# Reading the interface of a minibinder against a Streptomyces carrier domain

The surface our binder covers is mostly helical: a nonpolar strip, bordered by charged side chains and short stretches of loop. It belongs to a carrier domain-containing protein from an unclassified Streptomyces, and the binder, a 66-residue miniprotein, meets it with two helices. All structures here are computer models, so every effect on binding is a prediction rather than a measurement.

Target sequence: MSNPAVEQAVWEEIERVLGQASSARPAVLDPHLQDDLGLDSVMVIELKCRLELRYPALRDVPLSDVLSGATTVGRLAGRVERLAGLAAT

Starting binder: SEEDELILRVIREIQKYVEEKGGNSEYLEKLIAKMFKRIFKRANPDISDEEIAELIAEALKYFKKQ

Backbone model:
Amino acid sequence: MSNPAVEQAVWEEIERVLGQASSARPAVLDPHLQDDLGLDSVMVIELKCRLELRYPALRDVPLSDVLSGATTVGRLAGRVERLAGLAAT
Amino acid sequence: SEEDELILRVIREIQKYVEEKGGNSEYLEKLIAKMFKRIFKRANPDISDEEIAELIAEALKYFKKQ
């Protein structure tokens, strides 16, 4: 359902923000950015900025939407996919 | 460098975030310092607390002059 390249890109940027390669894949299949991965506000801002380099359309998404406690990795990847107009590659 | 440009953009976005929340310069400095602490710790995981505080102070001084 989700584009695997987009989901991988989101994970790569999360790992850069955390400073850890593949370290934070918790048992939860679709972790929340803040509650499950421990990203604080500054880390989420950095994450959004990093993803905007790959997917400029993400600049149209308000920071408050990404900072929502309901935001998960999968939800963020799906938002990016829809904004970028990416189908399967 | 591309990483330096990204860091500057993150700082600007943090500034916007603090302004929207009605925060002051002290709060802004705390958030920026937190960002730099993470960046420096990623670059040198063995860095001492004293060394990282010195680097943070230098980085904050640089960006205040901008």
């Amino acid at each position: 359902m989700s584009n695997p390249a987009v989901e991988q890109a989101v994970w790569e940027e999360i790992e850069r923000v955390l400073g850890q390669a593949s370290s934070a894949r918790p048992a939860v299949l679709d972790p929340h950015l803040q509650d499950d991965l421990g990203l604080d506000s500054v880390m989420v801002i950095e994450l959004k900025c990093r993803l905007e380099l790959r997917y400029p359309a993400l600049r149209d998404v308000p920071l408050s939407d990404v900072l929502s406690g309901a935001t998960t990795v999968g939800r963020l990847a799906g938002r990016v996919e829809r904004l970028a107009g990416l189908a399967a590659t | 460098s591309e990483e330096d440009e990204l860091i500057l953009r993150v700082i600007r976005e943090i500034q916007k975030y603090v302004e929207e929340k009605g925060g002051n310069s002290e709060y802004l400095e705390k958030l920026i310092a937190k960002m730099f602490k993470r960046i420096f710790k990623r670059a040198n995981p063995d860095i001492s607390d004293e060394e990282i505080a010195e680097l943070i102070a230098e980085a904050l001084k640089y960006f205040k002059k901008q």

The binder's first helix lies along target Ile45, Cys49 and Leu63, while its second covers target Val42 and brings positive charges to target Asp40 and Glu46. Mutations are always in the binder, and each mutant is built on the running best and compared with it.

## 1. Positions 13 and 28

We begin with Glu13 to Met and Leu28 to Gln, and the predicted effect is positive. Glutamate touched only target Cys49, whereas methionine also reaches target Ile45, Lys48 and Leu63. A flexible, uncharged chain plausibly suits this greasy patch, though Gln28, off the interface, may contribute. Binder Glu3 loses its salt bridge to target Arg50. Both mutations enter the running best.

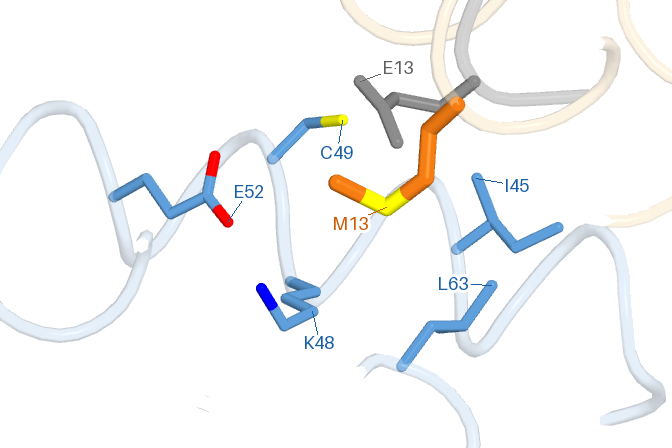
Glu13 to Met beside target Ile45, Lys48, Cys49 and Leu63, with the old side chain gray, the new one orange and target residues blue. Only one of the repeated predictions is pictured each time, with dashes for its possible hydrogen bonds; the text counts only contacts that most of the models share.

## 2. Positions 17, 30 and 41

Tyr17 to His, Lys30 to Ala and Lys41 to Arg give a mutant that is inferior by the score. Tyrosine spanned target Ser41, Ile45, Leu63 and Leu67; here the smaller histidine keeps only Leu63. The other sites lie off the interface, and binder Arg38 switches from target Asp40 to Glu46.

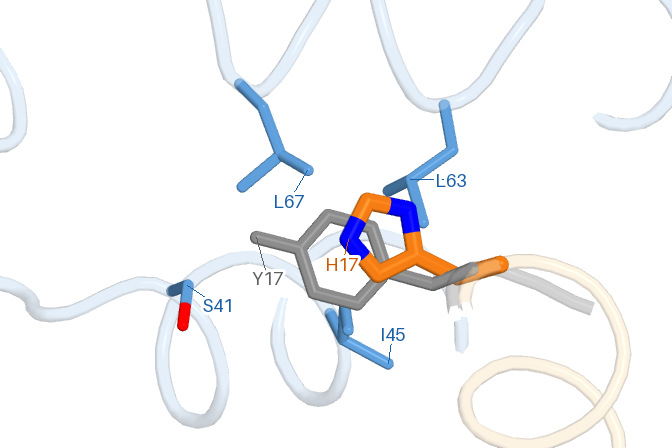
Tyr17 to His with target Ser41, Ile45, Leu63 and Leu67.

## 3. Positions 3 and 13

For Glu3 to Ala with Met13 to Phe, the predicted effect is strongly negative. The binder can no longer be placed reliably. Glu3 had no lasting contact, so I suspect that a rigid ring fits poorly where methionine lay between target Ile45 and Cys49.

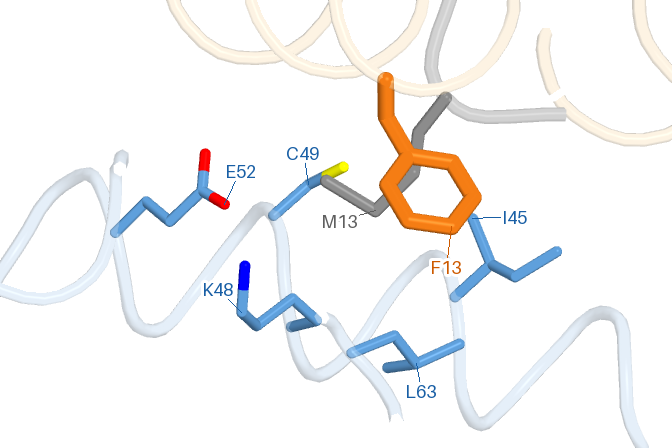
Met13 to Phe with target Ile45, Lys48, Cys49 and Leu63.

## 4. Positions 17 and 42

Next come Tyr17 to Thr and Arg42 to Lys, a pair far inferior by the score. Short threonine loses everything tyrosine touched. Lysine hydrogen-bonds to the backbone of target Arg16 instead of Val17, and gives up the salt bridge to target Glu46 while staying near positive Arg50. Either loss could matter.

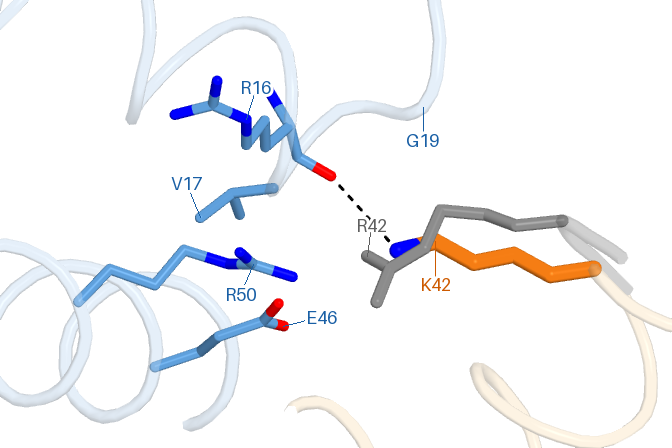
Arg42 to Lys with target Arg16, Val17, Gly19, Glu46 and Arg50.

## 5. Positions 3, 17 and 39

With Glu3 to Gln, Tyr17 to His and Ile39 to Tyr, the predicted effect is negative. Histidine again retains only target Leu63. Neither other site touches the target, but binder Arg42 slips away from target Gly19.

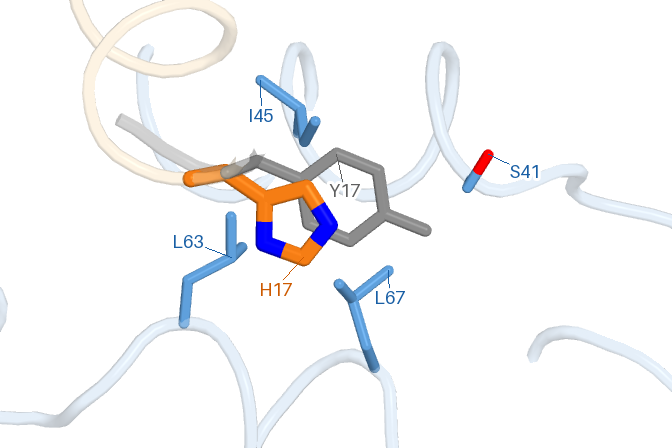
Tyr17 to His near target Ser41, Ile45, Leu63 and Leu67.

## 6. Positions 9 and 14

Arg9 to Glu plus Ile14 to Met is inferior by the score, by a wide margin. Reversing the charge earns a salt bridge to target Arg59 but turns target Glu52 from a partner into a like-charged neighbor. Met14 still touches target Ile45, while binder Tyr17 loses that contact and binder Lys34 loses target Asp40, suggesting a wider shift.

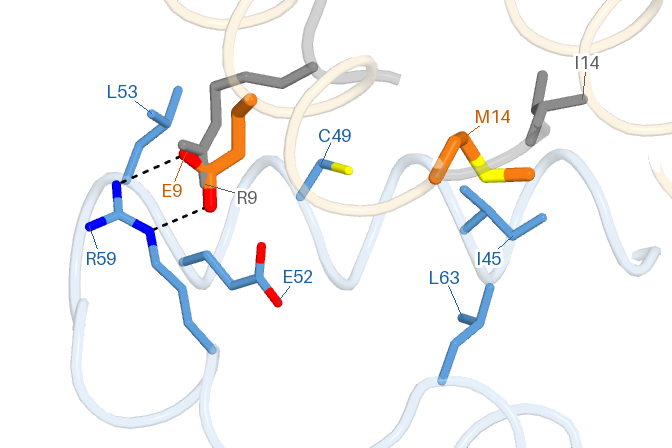
Arg9 to Glu and Ile14 to Met with target Ile45, Glu52 and Arg59.

## 7. Positions 17, 38 and 39

Combine Tyr17 to His, Arg38 to Lys and Ile39 to Tyr, and the predicted effect is large and negative. Histidine holds only target Leu63, and Lys38 pairs with target Glu46 instead of Asp40. Tyr39 makes no contact, yet binder Arg42 again leaves target Gly19.

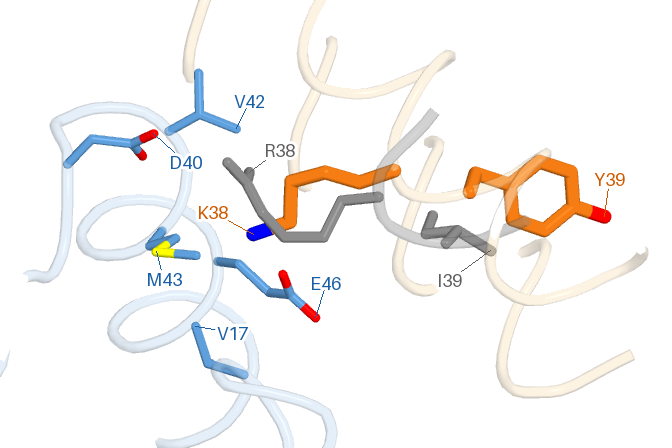
Arg38 to Lys and Ile39 to Tyr with target Asp40, Met43 and Glu46.

## 8. Positions 3, 38 and 42

The mutant carrying Glu3 to Val, Arg38 to Asn and Arg42 to Gln is far inferior by the score. No dependable complex emerges. The arginines paired with target Asp40 and Glu46, and neutral amides cannot form salt bridges, which is a likely explanation.

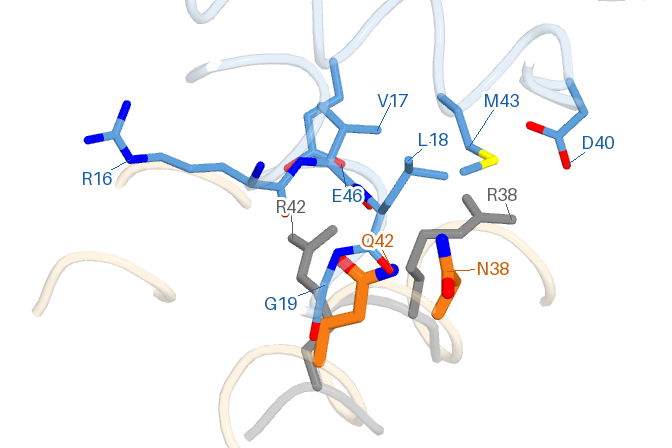
Arg38 to Asn and Arg42 to Gln, laid onto the earlier design's pose, with target Val17, Asp40 and Glu46.

## 9. Positions 9 and 34

Arg9 to Phe and Lys34 to Asn have a strongly negative predicted effect. Their salt bridges, to target Glu52 and Asp40 respectively, both disappear. In return, phenylalanine merely grazes target Cys49 and asparagine finds no lasting partner.

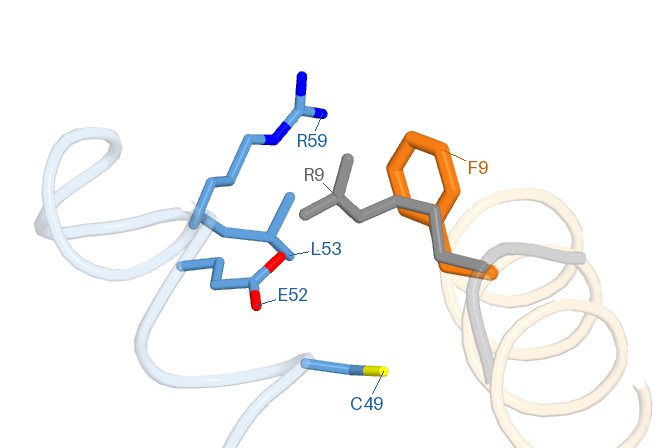
Arg9 to Phe with target Cys49, Glu52, Leu53 and Arg59.

## 10. Positions 6, 9 and 34

Now take Leu6 to Ile, Arg9 to Val and Lys34 to Ala: by the score, greatly inferior. The binder's placement becomes uncertain. The same charges are removed, and the side chain lying against target Cys49 and Arg50 changes shape, so we cannot single out a cause.

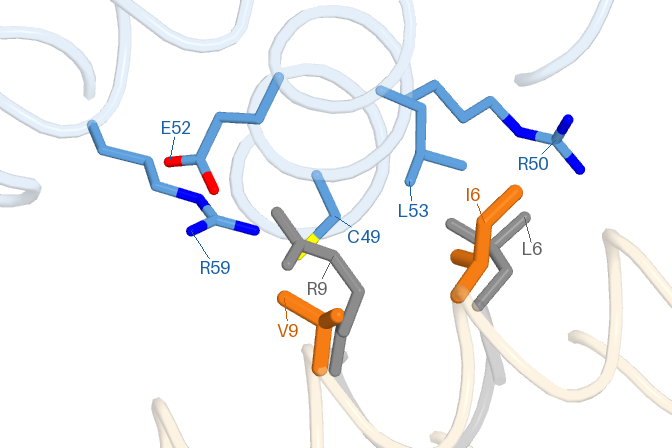
Leu6 to Ile and Arg9 to Val with target Cys49, Arg50 and Glu52.

## 11. Positions 17 and 38

The predicted effect of Tyr17 to Phe with Arg38 to Ser is sharply negative. The model offers no trustworthy arrangement. Phenylalanine keeps the ring that lay against target Ile45 and Leu63, so the likelier cost is that serine cannot replace arginine's bridge to target Asp40.

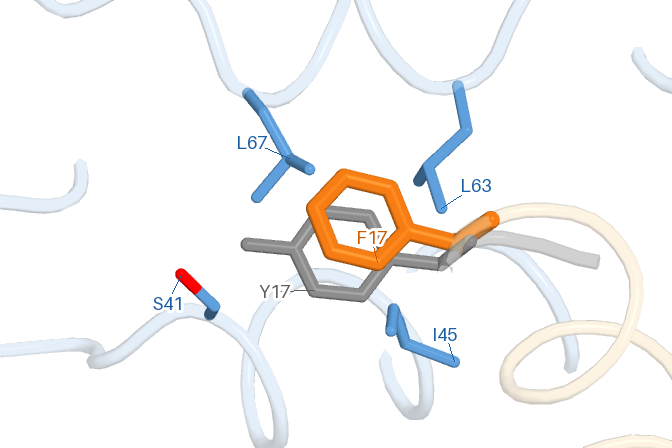
Tyr17 to Phe with target Ser41, Ile45, Leu63 and Leu67.

## 12. Positions 9, 10 and 34

Arg9 to Thr, Val10 to Met and Lys34 to His together prove inferior by the score. Threonine trades the bridge to target Glu52 for contact with Cys49, and methionine adds contact with target Glu46. Histidine hydrogen-bonds to target Asp40, but binder Lys34 and Arg38 formerly made salt bridges there. The new contacts apparently fail to compensate.

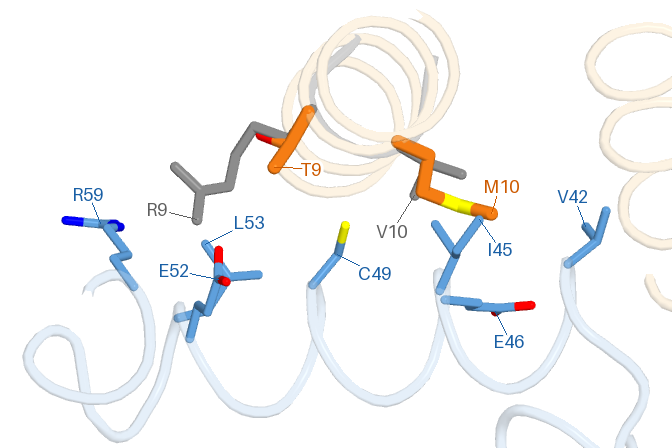
Arg9 to Thr and Val10 to Met with target Glu46, Cys49 and Glu52.

## 13. Positions 2, 17 and 38

Glu2 to Met, Tyr17 to His and Arg38 to Lys make a mutant that is superior by the score. Histidine covers less than tyrosine, but this time holds target Ile45 as well as Leu63. Lysine keeps target Asp40 and Met43 and adds Val42, while Met2 stays off the interface.

Compare mutant 7, which has the same mutations at 17 and 38 but carries Tyr39 and retains Glu2. Context evidently matters, and no single mutation can take the credit. All three join the running best.

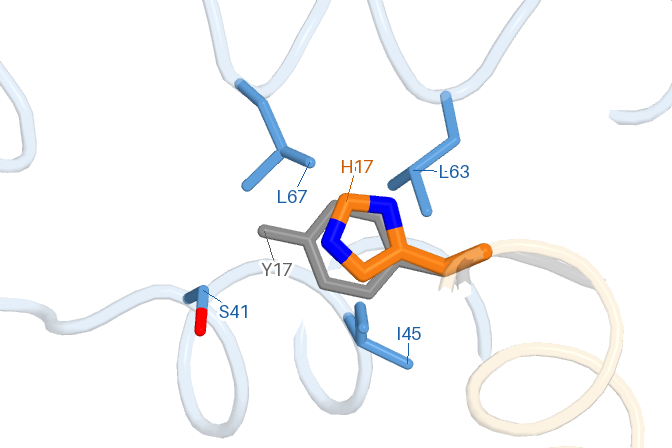
Tyr17 to His alongside target Ser41, Ile45, Leu63 and Leu67.

## 14. Positions 21, 37 and 39

For Lys21 to Leu, Lys37 to Thr and Ile39 to Tyr, the predicted effect is heavily negative. None touches the target before or after, so direct contacts do not explain it. Elsewhere, binder His17 loses target Ile45, and binder Arg42 no longer nestles against target Val17 and Gly19.

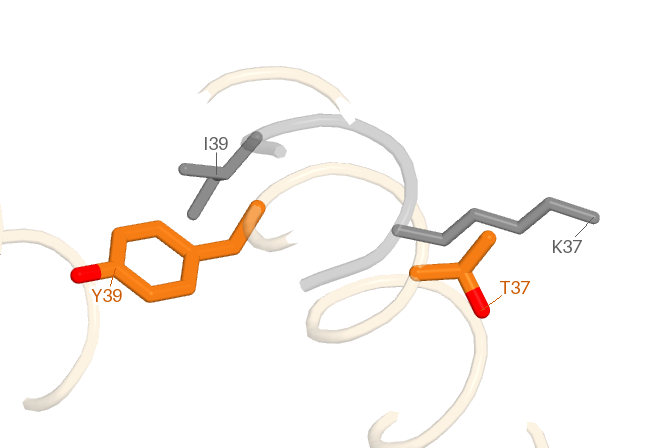
Ile39 to Tyr and Lys37 to Thr, with no target residue close enough to draw.

## 15. Positions 39 and 44

Ile39 to Tyr, paired with the loop mutation Asn44 to Asp, is far inferior by the score. Neither site contacts the target, but binder Arg42 loosens from target Val17 and Gly19. It has lost Gly19 in every Tyr39 mutant, hinting that the bulky ring disturbs the second helix.

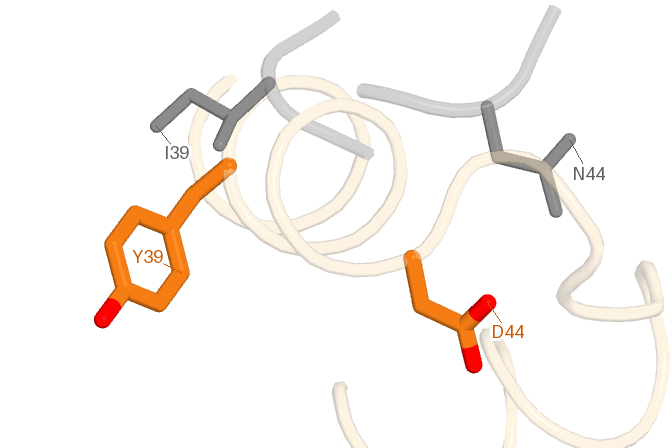
Ile39 to Tyr and Asn44 to Asp, with no target residue near enough to show.

## 16. Positions 13, 19 and 55

Met13 to Leu, Glu19 to Ile and Leu55 to Met bring a large negative predicted effect. Leucine keeps target Ile45 and Cys49 but misses Lys48 and Leu63. Methionine's reach therefore seems valuable, although the other mutations, both off the interface, could affect the fold.

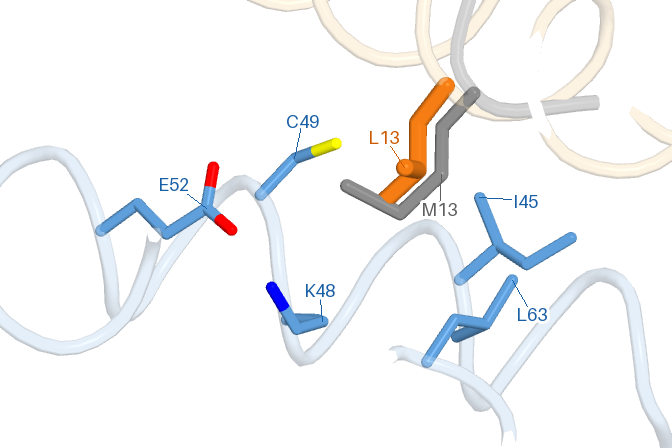
Met13 to Leu with target Ile45, Lys48, Cys49 and Leu63.

## 17. Positions 17 and 42

With His17 to Lys and Arg42 to Tyr, the mutant is inferior by the score, and greatly so. It has no reliable docking position. Lysine would bring charge to nonpolar target Ile45 and Leu63, and tyrosine cannot reproduce arginine's salt bridge to target Glu46.

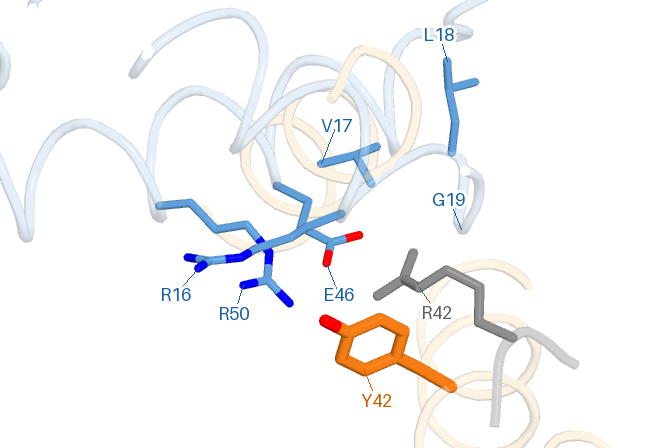
Arg42 to Tyr, laid onto the earlier design's pose, with target Arg16, Val17 and Glu46.

## What this target wants

The overall best is mutant 13, far superior to the start by the score and with a confidently predicted interface. It carries Glu2 to Met, Glu13 to Met, Tyr17 to His, Leu28 to Gln and Arg38 to Lys.

Final binder: SMEDELILRVIRMIQKHVEEKGGNSEYQEKLIAKMFKKIFKRANPDISDEEIAELIAEALKYFKKQ

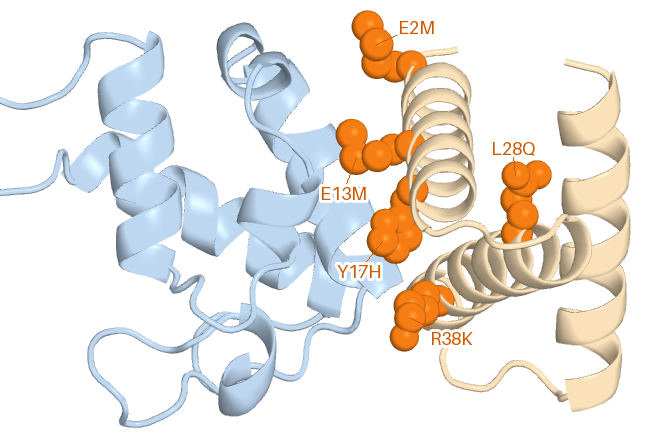
The whole final complex, target pale blue and binder pale orange, with side chains that differ from the start as orange spheres.

Along the binder's first helix, the predictions favor nonpolar Leu6, Val10 and Ile14 over target Cys49 and Ile45, a long, flexible methionine at 13, and a ring at 17 that reaches target Ile45 and Leu63. On the second helix, binder Leu31 and Met35 cover target Val42, and positive side chains at 34 and 38 meet target Asp40. Arginine is favored at binder position 42, where it joins target Glu46 and the backbone of target Arg16 and Val17. Binder Arg9 also seems worth keeping, though its bridge to target Glu52 is absent from the final model.

Since mutations always came in groups, the warnings are inferences. The predictions argue against removing those positive charges, placing phenylalanine or leucine at binder position 13, using a short or charged side chain at 17, and putting tyrosine at 39, even though that position makes no lasting contact with the target.